User: What surface does this nanobody cover on its target, a DNA-binding XRE family transcriptional regulator from Hungatella?

Target: MKKATFGGRVQERREELHYTQEALAEVLGLSYNFIVALEGDRKKPSIQTFTKLINVLDVSADWLLGIEPSEHRKEREERFKYIDEKIGDLSITAQDRILTVVETMINYETRMDAKRQEK

Starting nanobody: DVQLVESGGGLVQAGGSLRLSCAASGFTISSYNMYWGRQAPGKGREWVSGIYRYDNLIAYASSVKGRFTISRDNAKNTLYLQMNNLKPEDTALYYCARTSDGYWGKGDLYWGQGTQVTVSS

Predicted starting complex, target first:
Amino acid sequence: MKKATFGGRVQERREELHYTQEALAEVLGLSYNFIVALEGDRKKPSIQTFTKLINVLDVSADWLLGIEPSEHRKEREERFKYIDEKIGDLSITAQDRILTVVETMINYETRMDAKRQEK
Amino acid sequence: DVQLVESGGGLVQAGGSLRLSCAASGFTISSYNMYWGRQAPGKGREWVSGIYRYDNLIAYASSVKGRFTISRDNAKNTLYLQMNNLKPEDTALYYCARTSDGYWGKGDLYWGQGTQVTVSS
Repeated sequence: MKKATFGGRVQERREELHYTQEALAEVLGLSYNFIVALEGDRKKPSIQTFTKLINVLDVSADWLLGIEPSEHRKEREERFKYIDEKIGDLSITAQDRILTVVETMINYETRMDAKRQEK
Repeated sequence: DVQLVESGGGLVQAGGSLRLSCAASGFTISSYNMYWGRQAPGKGREWVSGIYRYDNLIAYASSVKGRFTISRDNAKNTLYLQMNNLKPEDTALYYCARTSDGYWGKGDLYWGQGTQVTVSS
């Protein structure tokens, strides 16, 4: 990725999703001139605008800010992304059942680690 | 697997109407941002309309505002685009698309093969 700035990352993602600057402005409730300035790094968004941006552009806050996580964190997050998408594709009842099993396993593993630490 | 299958395209006179459907499988459409795009011959892809999870926002490209209406039927897991007062400039391959949430990085973009809309003068 060649975009080194916040505005550059906004532009890159906007184009990948096939928005014009006018369309993105419309979706965000902002002026066209603000979007042009934002992509040119001449203006910064409010926290409220930033929140809309990450949701509309379907990007993580860290990606839009240009923050790279560690390699281990990145790998774990990619696995969770895959799992979350697969669970989200199921019925609500199936999602609840799966998450309940996961929570139970986490609780068990947490108790086992605590016992090992006592020794 | 994520699958999007568009239908409802065809040949229509200028001023006419069509209703496009996008049947989704492998995911629940209410859980994702969904949009319609189009690609005219020799042109790049153009965003047309979107329905967003954030505040249940619905938005349209200026070229179609007032003529097109996006909607969804969650029970049928289907996205719709009602197109009224069609113009020759609306002639394009219409596709629906979905993006994933971005945990780390950018959400994945999925789209279907599209359905052809041809508007004769």

Model: It covers several helices and their adjoining loops, including the target's His18, Tyr19 and Asp58 to Ser60. Numbering runs sequentially along each chain, with no antibody scheme. All structures and outcomes here are computed, not measured. Each step is compared with the template, the best design so far.

User: What do Thr99→Gln, Gly102→Asn and Gly107→Trp do together in CDR3?

Model: They make a poorer predicted binder. In the template, Thr99 hydrogen-bonds to target Asp58, Gly102 to target Ser60, and Gly107 to target Arg13 and Asp58. The variant has no reliable pose; crowding is plausible, but no single substitution can be blamed.

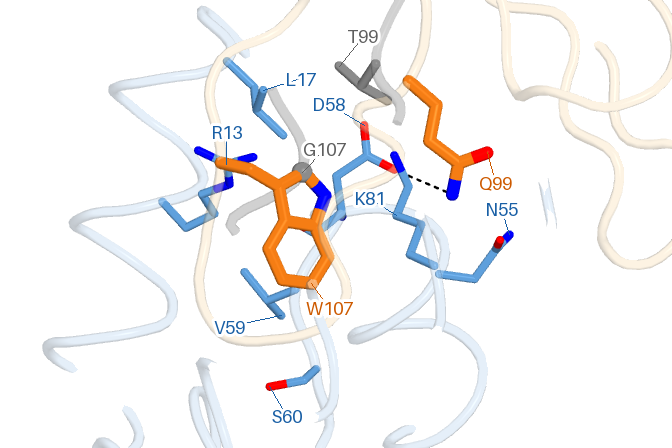
Gly107→Trp and Thr99→Gln, old side chains gray and new orange, with target Arg13, Asp58 and Ser60 in blue. Throughout, dashed lines are the polar contacts of just the one model drawn; the discussion ignores those that don't recur across predictions.

User: And Trp104→Gln, in the same loop?

Model: Predicted binding is about the same, so the template stays. Tryptophan rests against target Asp62, Pro69 and Glu77, while glutamine touches Glu77 and hydrogen-bonds to its backbone. The large ring appears dispensable.

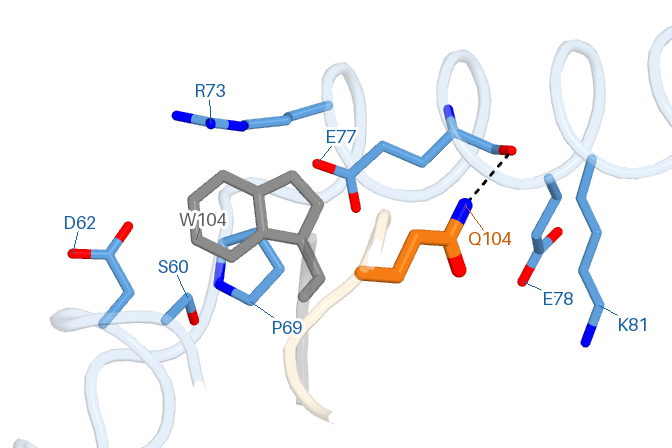
Trp104→Gln beside target Asp62, Pro69 and Glu77.

User: What about Ser31→Val and Asn33→Ser in CDR1, with Tyr110→Phe in CDR3?

Model: The variant ties in silico and is set aside. Binder positions 31 and 110 have no steady contact before or after. Serine loses Asn33's hydrogen bonds to target Asn55 and Asp58, which suggests these are not essential.

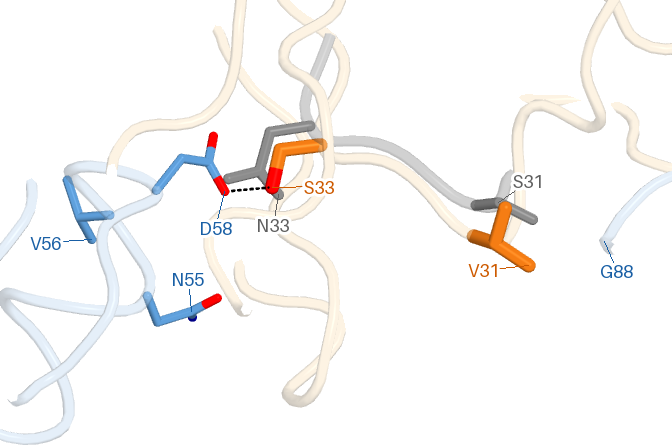
Asn33→Ser and Ser31→Val with target Asn55, Val56 and Asp58.

User: How does Thr99→Glu fare?

Model: It is a large predicted loss. Threonine's hydrogen bond to target Asp58 gives way to a complex that cannot be modelled with confidence. Repulsion between neighboring carboxylates is the likely cause.

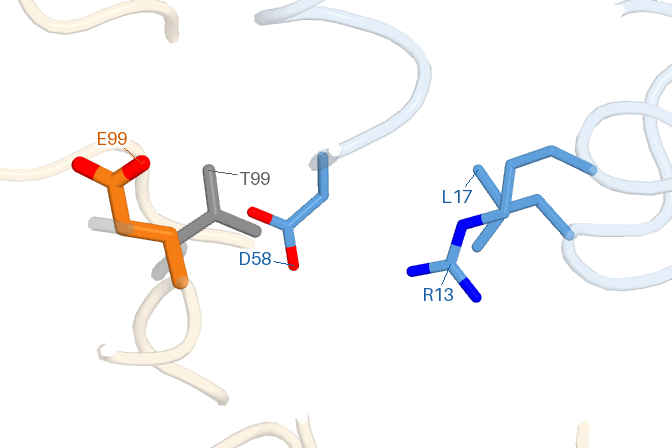
Thr99→Glu near target Arg13, Leu17 and Asp58.

User: And Thr99→Leu?

Model: The prediction hardly moves, so threonine stays. Leucine gives up the hydrogen bond but lies against target Leu17 and Asp58, while the binder's Ser100 backbone gains a bond to Asp58. These changes may offset each other.

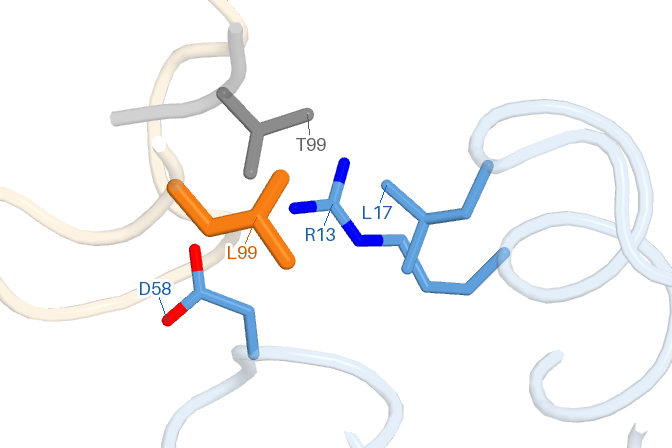
Thr99→Leu near target Arg13, Leu17 and Asp58.

User: What comes of Ser100→Arg, Gly105→Arg and Gly107→Asn in CDR3?

Model: The variant underperforms in silico, with no dependable pose. Ser100 only grazes target Asp58, but the backbone of Gly105 bonds to target Ser60, and that of Gly107 to target Arg13 and Asp58. Added side chains may obstruct this close approach, though the step cannot separate their effects.

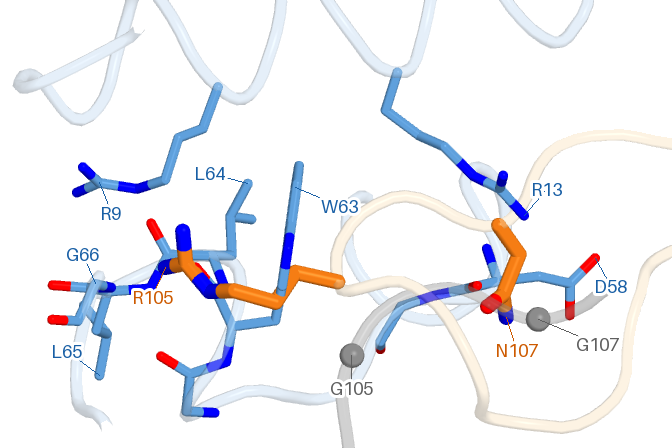
Gly105→Arg and Gly107→Asn laid onto the earlier design's pose, near target Arg13, Asp58 and Trp63.

User: What does Tyr54→Ile do in CDR2?

Model: It leaves predicted binding level and is not kept. Tyrosine touches target Lys52 and Asn55, isoleucine only Asn55, and the binder's Trp104 picks up target Lys74. The ring at 54 seems to add little.

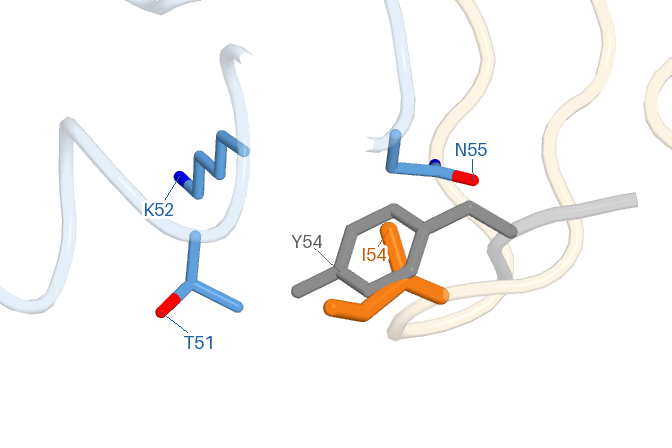
Tyr54→Ile beside target Lys52 and Asn55.

User: And Asn33→Arg?

Model: The nanobody is far less likely to bind, by the model. Asparagine bonds to target Asn55 and Asp58, whereas arginine yields no trustworthy pose despite the nearby acid. Since serine is tolerated, excess bulk is a likelier cause than lost bonds.

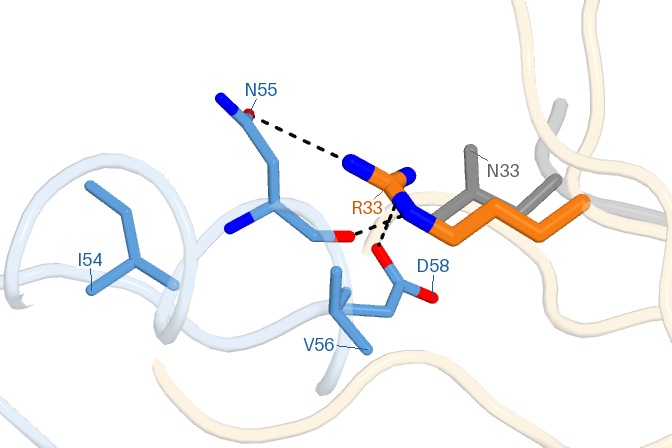
Asn33→Arg near target Asn55, Val56 and Asp58.

User: What about Lys106→Glu in CDR3?

Model: It is predicted to bind worse. Lysine forms salt bridges with target Glu12 and Glu16 and lies along Arg13, Val59 and Trp63. Glutamate probably repels that acidic pair, and the variant's placement is uncertain.

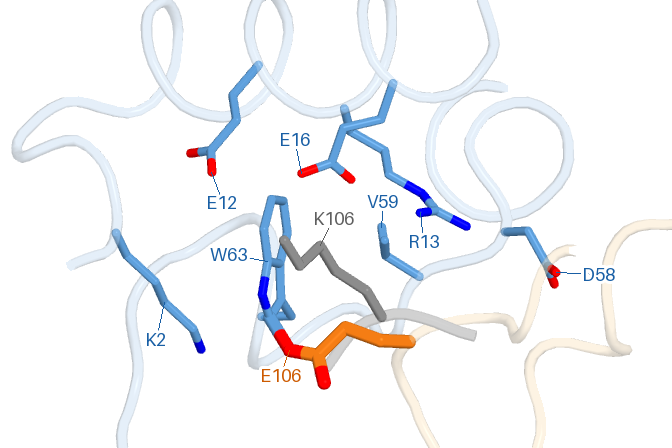
Lys106→Glu among target Glu12, Glu16 and Trp63.

User: How does Tyr35→Leu in CDR1 turn out?

Model: It is a predicted loss, leaving no convincing pose. Tyrosine only brushes target Leu17 in this template, so the contacts do not explain the result.

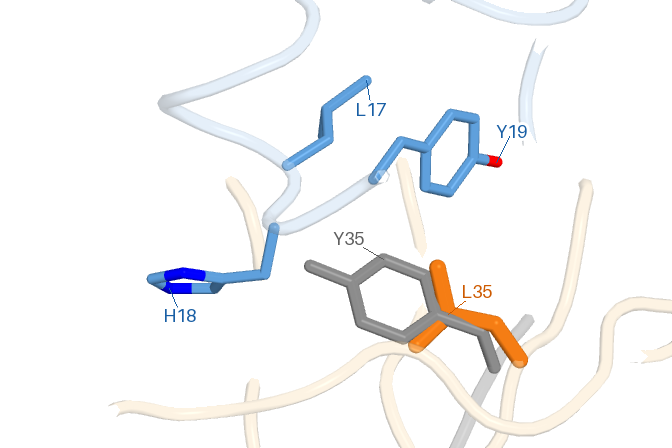
Tyr35→Leu near target Leu17, His18 and Tyr19.

User: And Gly102→Pro?

Model: This is a better predicted binder and becomes the template. Glycine's backbone bond to target Ser60 is traded for proline's contact with Asp58 and Val59, and the binder's Tyr103 gains a hydrogen bond to target Asp84. The ring may also stiffen CDR3 in a suitable shape.

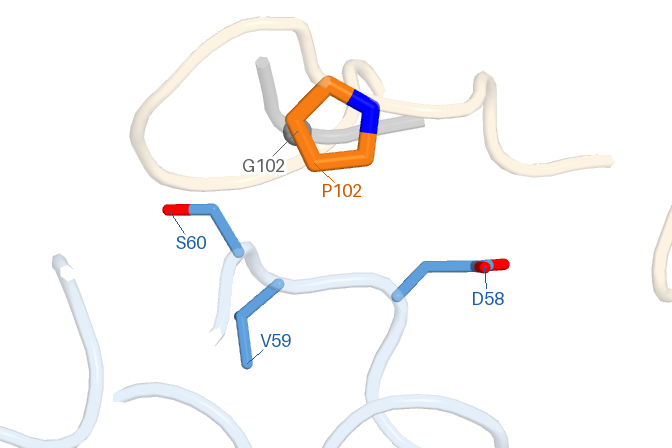
Gly102→Pro beside target Asp58, Val59 and Ser60.

User: What does Trp104→Tyr do?

Model: It makes no clear predicted difference, so tryptophan stays. Both rings touch target Trp63, Glu68 and Pro69 and bond to the Ile67 backbone. Tyrosine swaps target Lys74 for Asp62, while the binder's Asn33 and Tyr103 lose bonds to target Asp58 and Asp84.

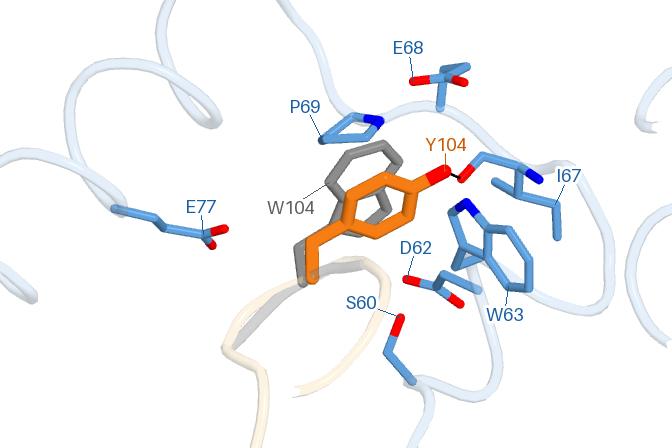
Trp104→Tyr among target Asp62, Trp63, Ile67 and Pro69.

User: And Trp104→Val?

Model: It also draws level in silico and is left behind. Valine loses the bond to target Ile67 and settles against Pro69, Arg73 and Glu77, while the binder's Tyr103 sheds contacts. This patch appears to accept varied side chains.

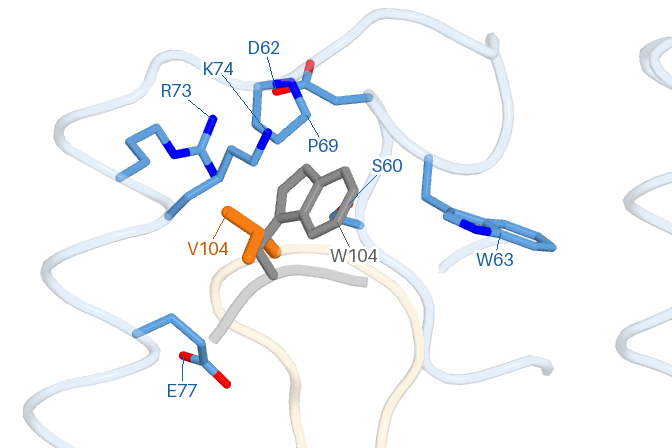
Trp104→Val near target Pro69, Arg73 and Glu77.

User: What about Thr99→Tyr?

Model: It outperforms the template in silico and is carried forward. Where threonine reaches only target Asp58, tyrosine lies against Val56 and Asp58 and hydrogen-bonds to Tyr19 and the Val56 backbone. Nearby, binder Tyr35 gains a bond to target Leu17, while binder Asn33 and Arg53 lose their links to Asp58. Given leucine's tie, the longer reach and hydroxyl probably matter.

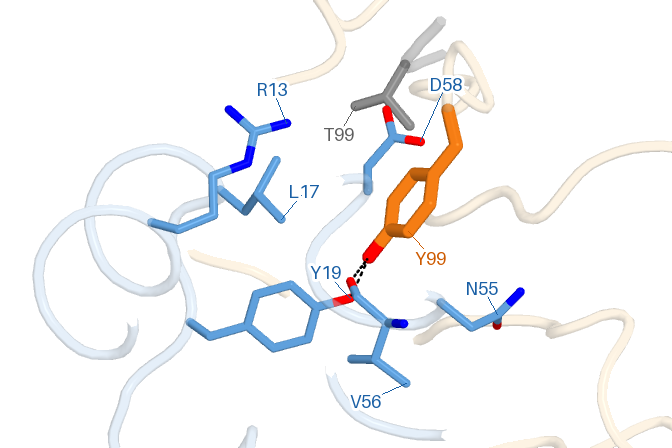
Thr99→Tyr among target Tyr19, Val56 and Asp58.

User: How do Tyr54→Pro, Tyr103→Ser and Trp104→Tyr fare together?

Model: They bring a predicted gain, and all enter the template. Proline drops the contact with target Lys52, residue 103 remains marginal, and residue 104 still meets target Asp62 and Pro69. The benefit may be indirect, as binder Tyr35 now touches target Tyr19 and the binder's Arg53 backbone bonds to target Asn55. No substitution can be credited alone.

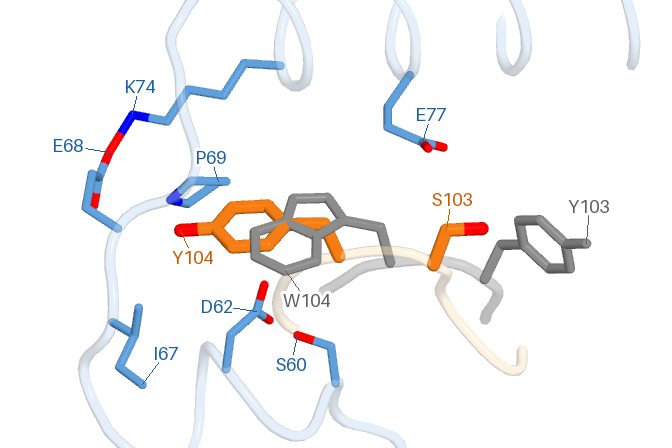
Trp104→Tyr and Tyr103→Ser near target Ser60, Asp62 and Pro69.

User: What comes of Arg53→Lys in CDR2, with Tyr99→Leu and Pro102→Gly?

Model: The result is a much poorer predicted binder. Lysine keeps the backbone bond to target Asn55, but leucine lacks tyrosine's bonds to target Tyr19 and Val56, and glycine loses proline's contact with Asp58 and Val59. Undoing earlier gains at 99 and 102 is the likeliest explanation.

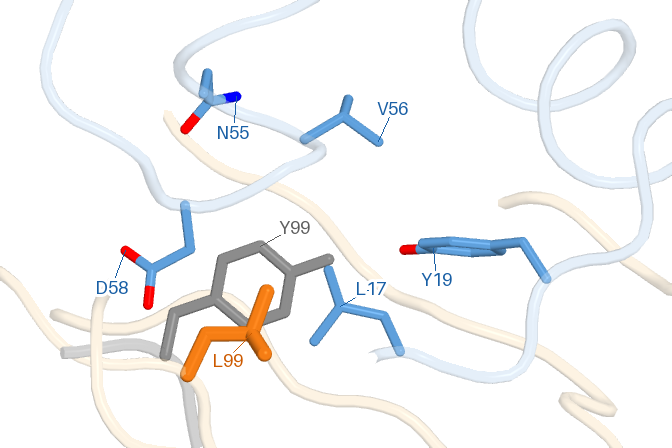
Tyr99→Leu near target Tyr19, Val56 and Asp58.

User: And Tyr35→Leu, Tyr99→Val and Gly105→His?

Model: This variant is predicted to bind far worse and cannot be placed reliably. It removes the hydroxyls that bond to target Leu17, Tyr19 and Val56, and adds bulk where Gly105 meets target Ser60. Any of these could contribute.

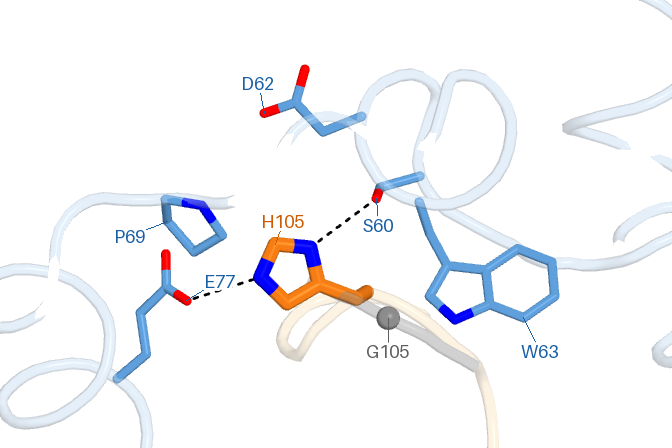
Gly105→His near target Ser60, Asp62 and Trp63.

User: What does Asp108→Asn do in CDR3?

Model: Predicted binding holds steady, and the template stays. Aspartate only skims target Lys81 here and asparagine has no lasting contact, so the charge seems unimportant.

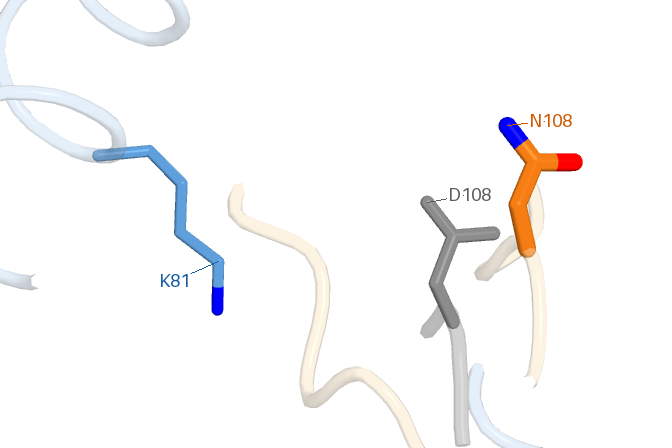
Asp108→Asn beside target Lys81.

User: What about Ser100→Tyr, Asp101→Asn and Pro102→Ile?

Model: Together they underperform in silico. Their backbones all bond to target Asp58 and tyrosine reaches Lys81, but serine's side-chain bond to Asp58 disappears. The binder's Lys106 also loses packing against target Glu16 and nears the like-charged Arg13. The loop may have shifted, though the step isolates no cause.

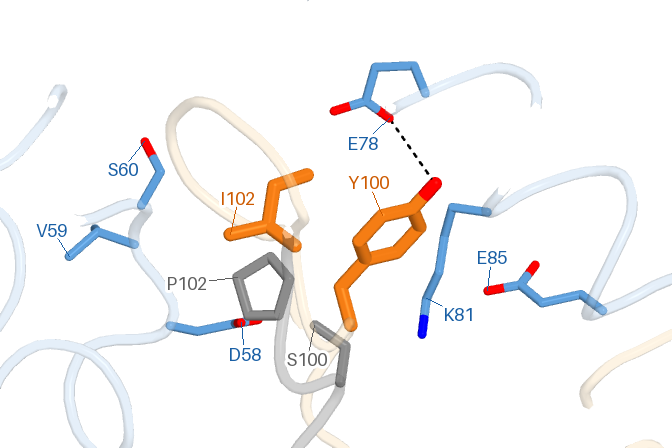
Pro102→Ile and Ser100→Tyr near target Asp58, Val59 and Lys81.

User: Which design is best overall?

Model: The template carrying Tyr54→Pro, Thr99→Tyr, Gly102→Pro, Tyr103→Ser and Trp104→Tyr. It is predicted to bind far better than the start, with a confidently modelled interface.

Final nanobody: DVQLVESGGGLVQAGGSLRLSCAASGFTISSYNMYWGRQAPGKGREWVSGIYRPDNLIAYASSVKGRFTISRDNAKNTLYLQMNNLKPEDTALYYCARYSDPSYGKGDLYWGQGTQVTVSS

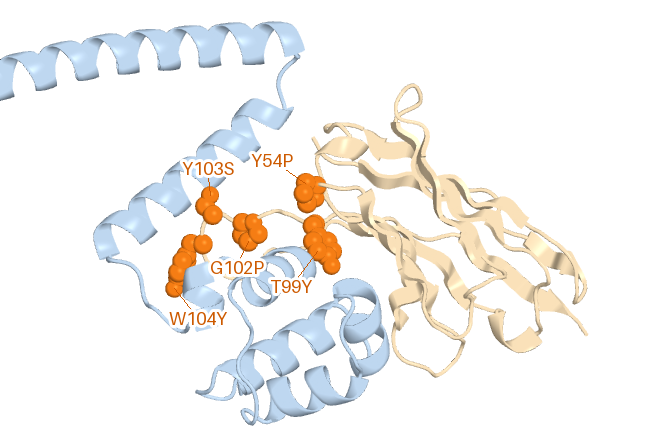
The whole final complex, target pale blue and binder pale orange, with side chains that differ from the start as orange spheres.

User: What does this target want from a binder?

Model: The predictions favor a CDR3 lying close along target Asp58 to Ser60. That means tyrosine at binder position 99 to reach target Tyr19 and Val56, proline at 102 against Asp58 and Val59, and lysine at 106 facing target Glu12 and Glu16. Glycines at 105 and 107 look worth keeping for their backbone bonds, though they are changed only in combinations.

Outside CDR3, the predictions favor tyrosine at 35 and a small polar residue at 33. The binder's Trp47, Tyr52 and Lys65 contact target His18, Tyr19 and Glu26 respectively, but are never varied. Binder positions 54, 104 and 108 appear tolerant. By the model, the things to avoid are acids at 99 or 106, arginine at 33, leucine at 35 and, probably, bulk in place of those glycines.